# A helical minibinder for a bacterial CopG domain-containing protein

The surface this binder covers is mostly helical and lies toward the C-terminal end of a bacterial ribbon-helix-helix CopG domain-containing protein. It mixes aromatic and aliphatic side chains with acidic and basic ones. The binder is a 91-residue miniprotein with four helices. All structures and binding effects here are computed predictions, with no experimental measurement behind them.

Target sequence: MEMGRTTKVVGFSVPPALEREMELVAKQERRTKSELFREMFRLYKRFRQQQDQEDEAWVMNLIREAKEEQATNPKSPDELVADLKAFAYEFSKRAKELGITGKDVNRIIYESRKRWGTA

Starting binder: EEEEELKKYRRRKAARKVESRKLLKSEGLQELMSKFPEKQRRQFYKYFALLIDLFEELMEEGGEGDEEEEEEAYERRLRRILRLFFGGDDE

Modelled complex:
Amino acid sequence: MEMGRTTKVVGFSVPPALEREMELVAKQERRTKSELFREMFRLYKRFRQQQDQEDEAWVMNLIREAKEEQATNPKSPDELVADLKAFAYEFSKRAKELGITGKDVNRIIYESRKRWGTA
Amino acid sequence: EEEEELKKYRRRKAARKVESRKLLKSEGLQELMSKFPEKQRRQFYKYFALLIDLFEELMEEGGEGDEEEEEEAYERRLRRILRLFFGGDDE
Repeated sequence: MEMGRTTKVVGFSVPPALEREMELVAKQERRTKSELFREMFRLYKRFRQQQDQEDEAWVMNLIREAKEEQATNPKSPDELVADLKAFAYEFSKRAKELGITGKDVNRIIYESRKRWGTA
Repeated sequence: EEEEELKKYRRRKAARKVESRKLLKSEGLQELMSKFPEKQRRQFYKYFALLIDLFEELMEEGGEGDEEEEEEAYERRLRRILRLFFGGDDE
């Protein structure tokens, strides 16, 4: 909601222990909580942008490598599916030996969404 | 205008694509993958990345622009891909 001020008030609830830690850090650094928040958010944006760039580059390189392999040794869609299934079969046998289950997978997806989805 | 809505749609899809690919770098997945031989680990990541791209192309037909349905489809897609490799129960 806009109030026509030169700044806007932002409010949110935090656990009491976190609030005490924020207050302590602000005092130690001789900053107001608003100054600390602005710096924290600036650093968060920079960190996130850098991570996004690194993740994108890494993934795109994997995709490029896979496409080059396909171009060098072209396979029909049926052959590609068969190769994928054969790999997945061997991979899943290893996962079972290691005690990894679909519940581990579900937990990782759920926890991953919780971590970044709360921003 | 339809052009502005299309731009918003494409930005959302691009962002989800980036976040899907970020799962490959997540600590939870990397911890699981550290238990596999390097050759299997690299091939898994290649297949996973390719499947993400493929599913994004296929899901464009099913996406009606409903953000909640897109999030559910996103989660189902990731779960489906990972279960292909890890097996286990689906339900």

Each design is compared with the parent sequence, the best one so far. Every replacement is in the binder, and target residues are identified as such.

## Around the target's phenylalanines

The first design, F44Y, changes a helix 3 residue that rests against target F87 and F91. It is predicted to diminish binding sharply. No reliable bound arrangement emerges, so there are no new contacts to inspect. Tyrosine adds only a hydroxyl, which suggests that this spot has little room for extra bulk or an unpaired polar group.

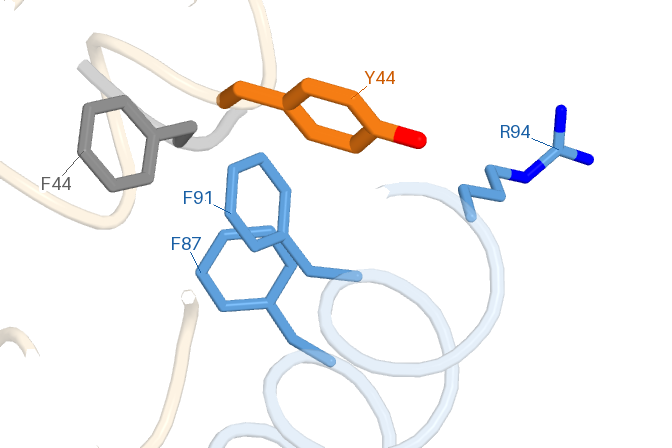
F44Y beside target F87, F91 and R94, with the old side chain in gray, the new one in orange and target residues in blue. In every panel, a dashed line is a polar contact in that particular model; the text goes by what most predictions agree on, which may be fewer bonds.

F36Q replaces a ring in the loop between helices 2 and 3 that lies across target F91, R94, A95, L98 and I100. The design underperforms in silico. Glutamine keeps F91 and R94 but gives up the aliphatic part of the patch, probably because a flexible amide cannot cover it as a broad ring does.

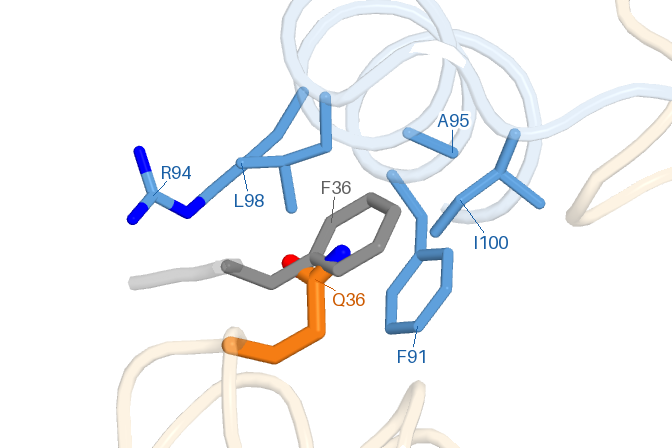
F36Q with target F91, R94, A95, L98 and I100.

Binder Q40, in helix 3, touches target F91. With Q40I, predicted binding is essentially unchanged. Isoleucine reaches target F87 as well, while binder E19 loses target W116. An added nonpolar contact is evidently no guarantee of a gain.

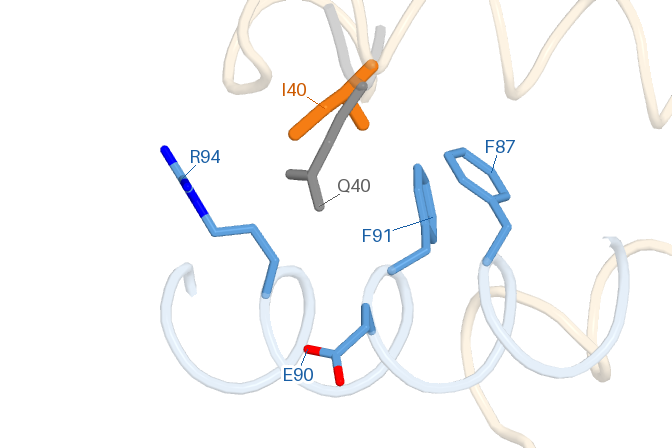
Q40I with target F87, E90, F91 and R94.

F85I alters a helix 4 residue that contacts target L84, F87, A88 and F91 and forms a backbone-to-backbone hydrogen bond with target S92. By the model, this design is less likely to bind. Isoleucine loses both A88 and the hydrogen bond. The shorter, branched side chain may fill the space poorly and shift the backbone.

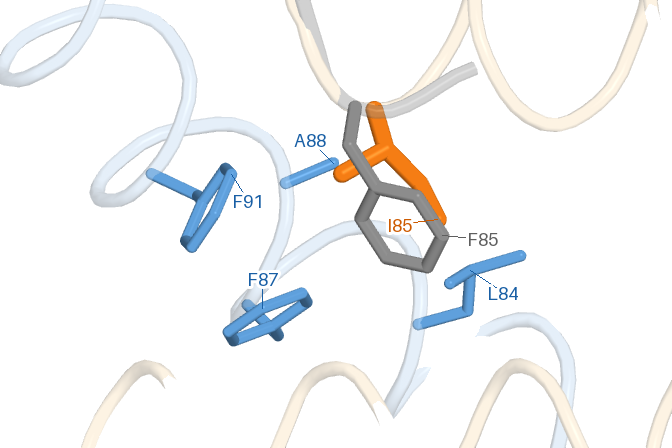
F85I with target L84, F87, A88 and F91.

In E27D+F44W+R83P+D89S, the original E27 forms a salt bridge with target R115, F44 lies on target F87 and F91, and R83 and D89 have no lasting target contact. The combination underperforms badly in silico. The binder shifts, D27 loses the salt bridge, and W44 adds target E90 while binder P37, Q40 and Q43 lose their contacts. An oversized indole or a proline disrupting helix 4 could be responsible, but this design cannot separate them.

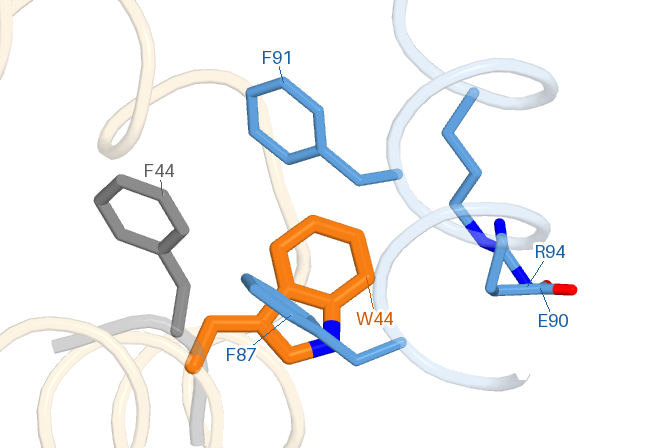
F44W with target F87, E90, F91 and R94.

E27G+M33L+D53G+F85Y changes the partner of target R115, a methionine on target F91, an aspartate grazing target I63, and the ring set among target L84, F87, A88 and F91. It is predicted to diminish binding. L33 keeps F91, neither glycine holds a contact, and Y85 loses L84, A88 and the bond to target S92. Those last two losses echo F85I, although two new glycines may also weaken their helices.

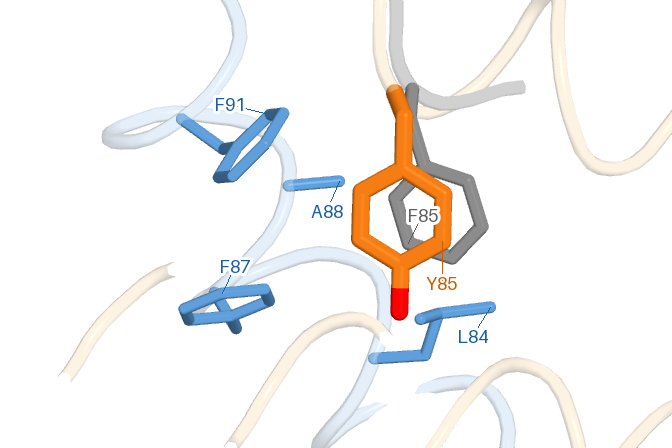
F85Y with target L84, F87, A88 and F91.

## The binder's tail and the packing of helices 2 to 4

D89S, on its own, changes a tail residue with no stable target contact. It performs much like the parent sequence in silico. Serine makes no contact either, so the charge here appears dispensable.

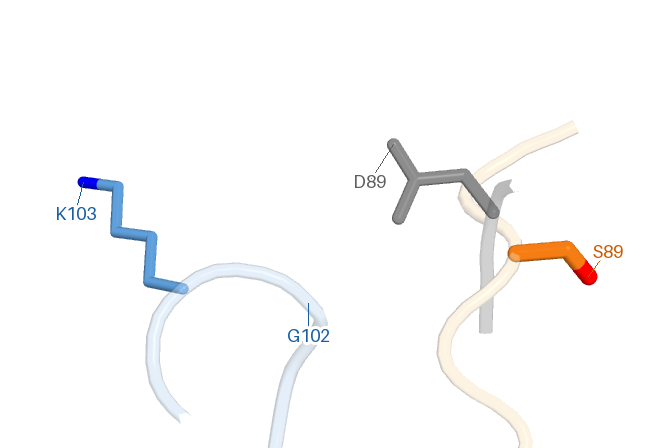
D89S with target G102 and K103.

E27D+F44L+Y47W+R79S involves E27's bridge to target R115, F44 on target F87 and F91, Y47 on target L84 and F87, and R79, which hydrogen-bonds to target N106 and leans on I109. Predicted binding holds level. L44 keeps both phenylalanines, W47 adds target D83, and binder Y74 picks up target W116, while the salt bridge and hydrogen bond disappear. Gains may offset losses, but in this setting position 44 need not be aromatic. With E27D and D89S each now tolerated, F44W and R83P become the likelier sources of the earlier drop.

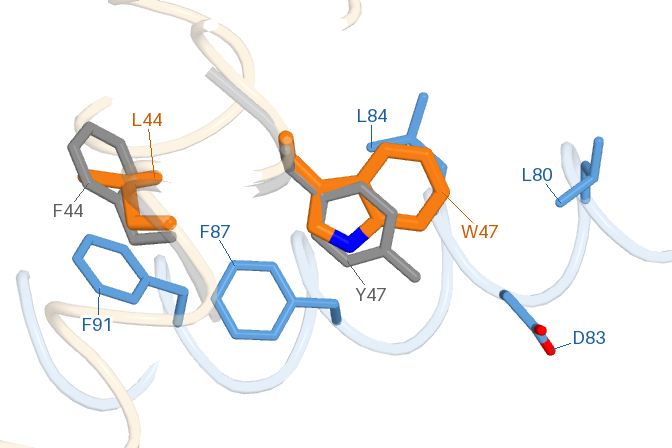
Y47W and F44L with target L80, D83, L84, F87 and F91.

L32F+F44I+L82M+L84M changes four hydrophobic residues. Binder L32 touches target I100 and I108, F44 target F87 and F91, L82 target V105 and I109, and binder L84 the target's own L84 and A88. The model finds this design far less likely to bind and gives it no dependable placement. No single replacement can be blamed, but since all four stay nonpolar, shape seems to matter as well as hydrophobicity.

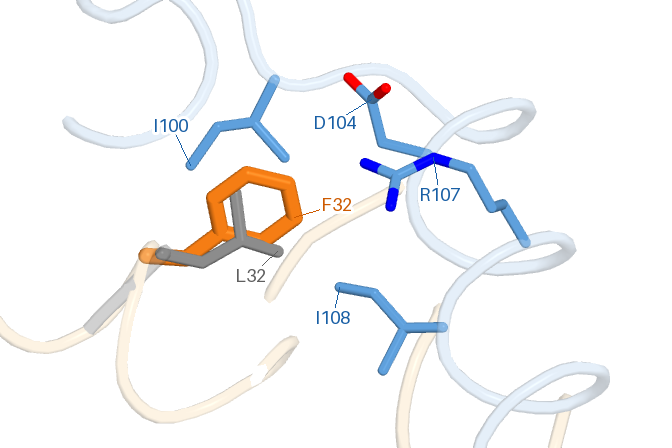
L32F with target I100, D104, R107 and I108.

## Helix 3 and its neighbors

Q40N shortens the amide side chain lying against target F91. It neither boosts nor diminishes predicted binding. Asparagine retains F91, binder R42 gains target L62, and binder P37 loses target R94. Together with Q40I, this suggests that position 40 accepts modest-sized uncharged residues, polar or not.

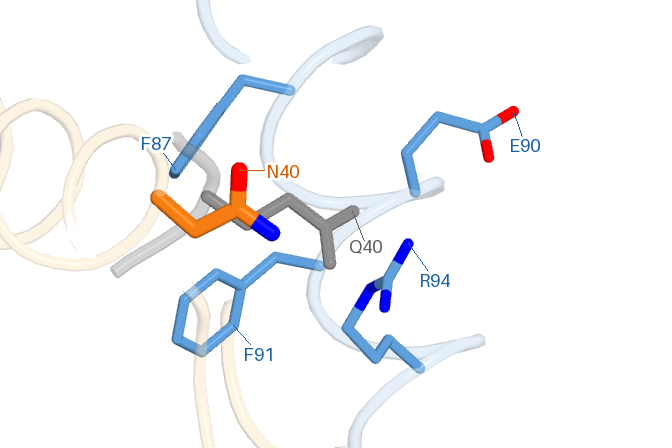
Q40N with target F87, E90, F91 and R94.

Q40F+Y47F+F85M+D89W replaces Q40 on target F91, Y47 on target L84 and F87, F85 with its ring contacts and bond to target S92, and the unengaged D89. This design underperforms the parent sequence in silico. F40 spreads to target F87 and E90, F47 adds target D83, and W89 reaches target L84 and K85. M85, however, loses target A88 and the S92 bond, as isoleucine and tyrosine did. That recurring loss is a plausible contributor, though it is not isolated here.

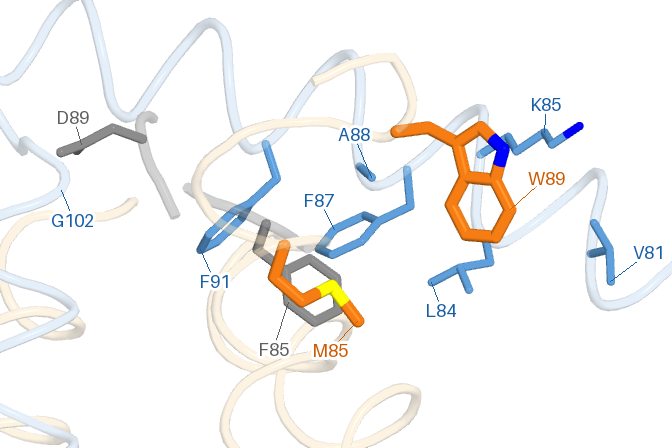
F85M and D89W with target V81, L84, K85, F87, A88, F91 and G102.

F36R+Q40R+R42H+L51I acts on the ring spanning target F91 to I100, the glutamine on target F91, an arginine paired with target E65, and a leucine on target L84. It is predicted to diminish binding greatly. R36 retains only F91 and L98, and R40 scarcely meets the target. H42 trades the salt bridge for a hydrogen bond, and I51 keeps its contact. Two new positive charges on a nonpolar patch beside target R94 may be costly, but their share is uncertain.

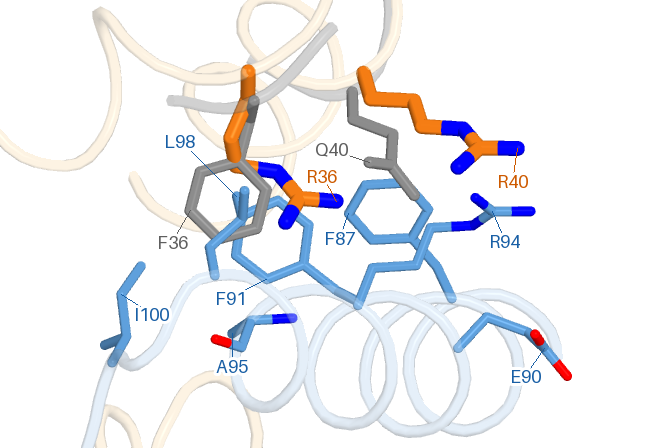
F36R and Q40R with target F87, E90, F91, R94, A95, L98 and I100.

Y47I removes the ring that sits on target L84 and F87. By the model, binding becomes less likely. Isoleucine touches the same residues, so the local contacts do not explain the drop, though some helix 1 contacts rearrange. A broad ring may cover this spot better, consistent with the tolerated tryptophan, while phenylalanine was never tested alone.

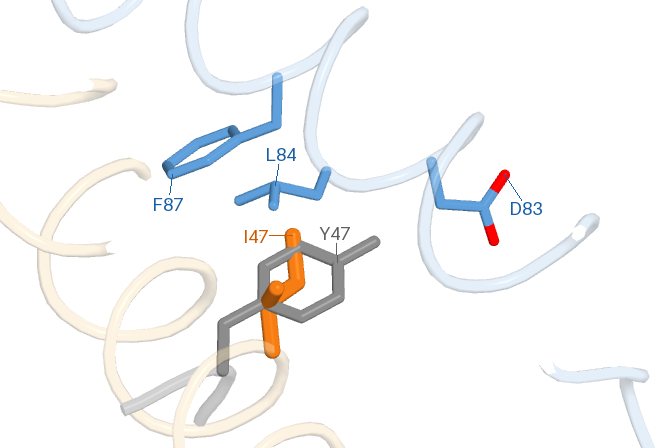
Y47I with target D83, L84 and F87.

## The charged patches and the flanking loops

E71Q neutralizes a helix 4 residue that forms a salt bridge with target R113. In silico, it is on a par with the parent sequence. Q71 lies against target W116 instead, and binder L23 gains target I108. The bridge may be redundant because binder E75 also pairs with R113.

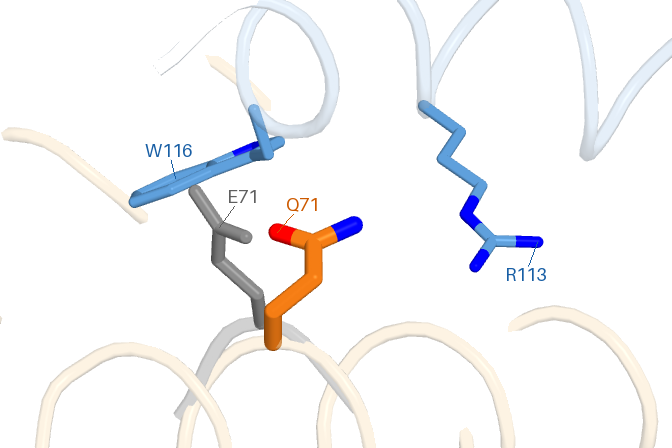
E71Q with target R113 and W116.

K22M replaces a helix 1 lysine that rests on target D52 and forms a salt bridge with it. The replacement is predicted to boost binding, and this design becomes the parent sequence. M22 lies against target D55, binder L23 meets target I108, and binder Q40 hydrogen-bonds to target R94, while binder R21 loses its bridge to target E56. Exposed salt bridges often contribute little, and methionine may seat helix 1 better, though the contacts leave the cause open.

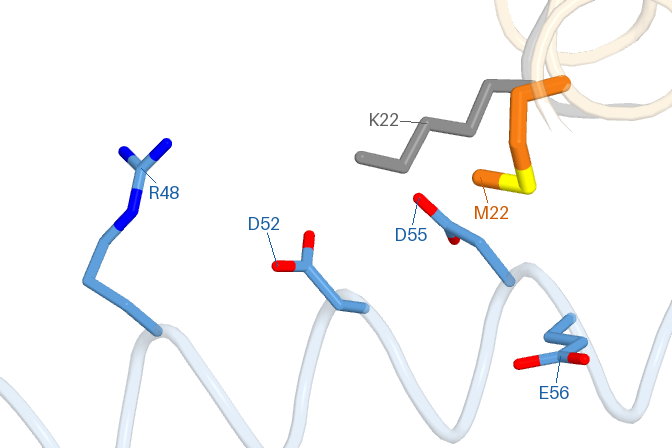
K22M with target R48, D52, D55 and E56.

V18R+R21G+G28E+F36Y is built on K22M. Beforehand, V18 has no persistent contact, R21 touches target V59, G28 brushes target R107, I108 and E111, and F36 covers the patch around target F91 and L98. The design outperforms the parent sequence in silico, and all four replacements are carried forward.

R18 contacts the acidic target D52, and G21 makes only glancing contact, while binder K17 settles on target E56, M60 and I63. E28 lies on target I108 and bridges to R115, despite the nearby like charge of E111. Y36 keeps a ring on target F91, R94 and L98 and hydrogen-bonds to the backbone of F91 and A95. Its hydroxyl thus finds partners, and glutamate should also suit helix 2 better than glycine, but the gain belongs to the set as a whole.

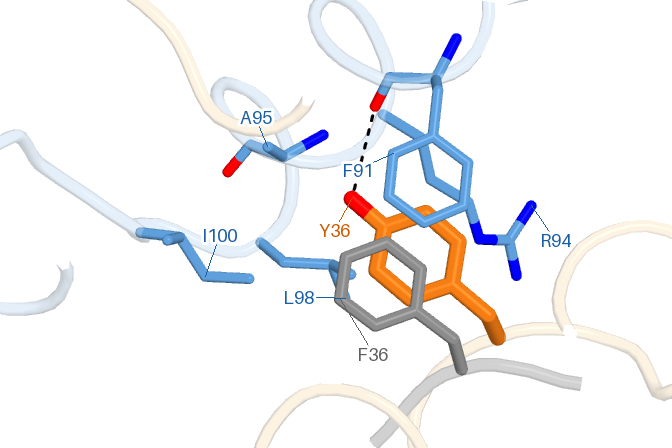
F36Y with target F91, R94, A95, L98 and I100.

G88L puts a side chain on a tail glycine that only skims target G102. It is predicted to diminish binding, so the parent sequence stays. L88 touches target T101, but binder K17 loses target E56, M60 and I63, and binder E27 comes near the like-charged target D52. The tail may need glycine's flexibility or small size, although the link to these distant changes is unclear.

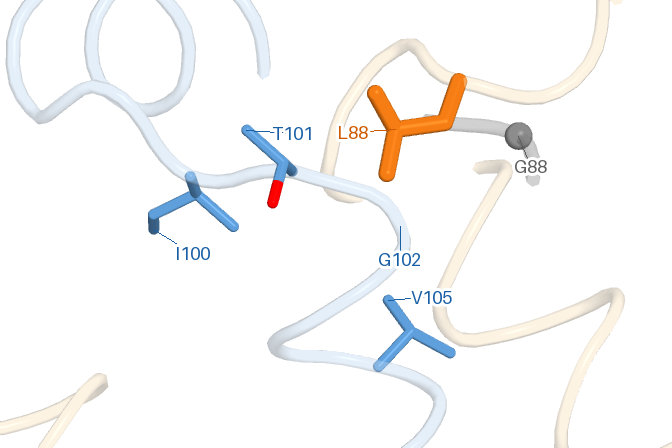
G88L with target I100, T101, G102 and V105.

## The whole interface

The best design is V18R+R21G+K22M+G28E+F36Y. By the model, it is far more likely to bind than the starting binder, and its interface is predicted with confidence.

Final binder: EEEEELKKYRRRKAARKRESGMLLKSEELQELMSKYPEKQRRQFYKYFALLIDLFEELMEEGGEGDEEEEEEAYERRLRRILRLFFGGDDE

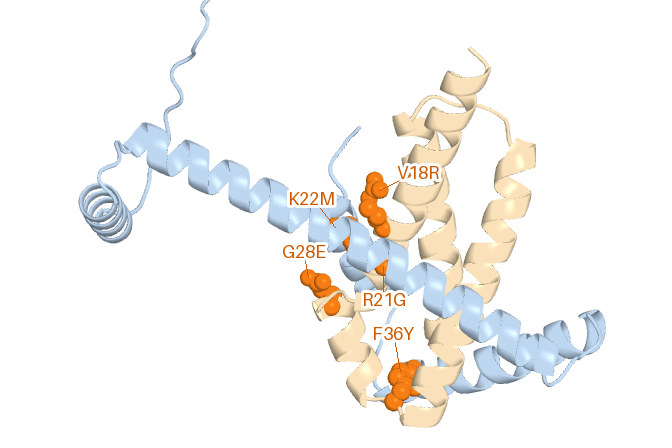
The final complex, with the target in pale blue, the binder in pale orange and side chains that differ from the start as orange spheres.

The predictions favor close-fitting hydrophobic cover of target L84, F87, F91 and L98, carried by binder positions 36, 44, 47 and 85. Position 36 suits a ring, with tyrosine able to reach the target backbone. Position 44 suits phenylalanine and accepts leucine in one combination. Position 47 appears to prefer a large aromatic residue, and 85 does best as phenylalanine, which preserves the backbone bond to target S92. Binder L32 and L82 cover target I100, V105, I108 and I109, though neither was varied alone.

At the charged patches, the predictions favor methionine at 22 and, as part of a set, arginine at 18, glycine at 21 and glutamate at 28. Positions 40, 71 and 89 allow some freedom, and individual salt bridges often look expendable. The models argue against tyrosine at 44, glutamine at 36, isoleucine at 47 or 85, and leucine at 88. With less certainty, they also discourage tryptophan at 44, proline in helix 4, arginines beside target F91, and reshaping several hydrophobic contacts at once.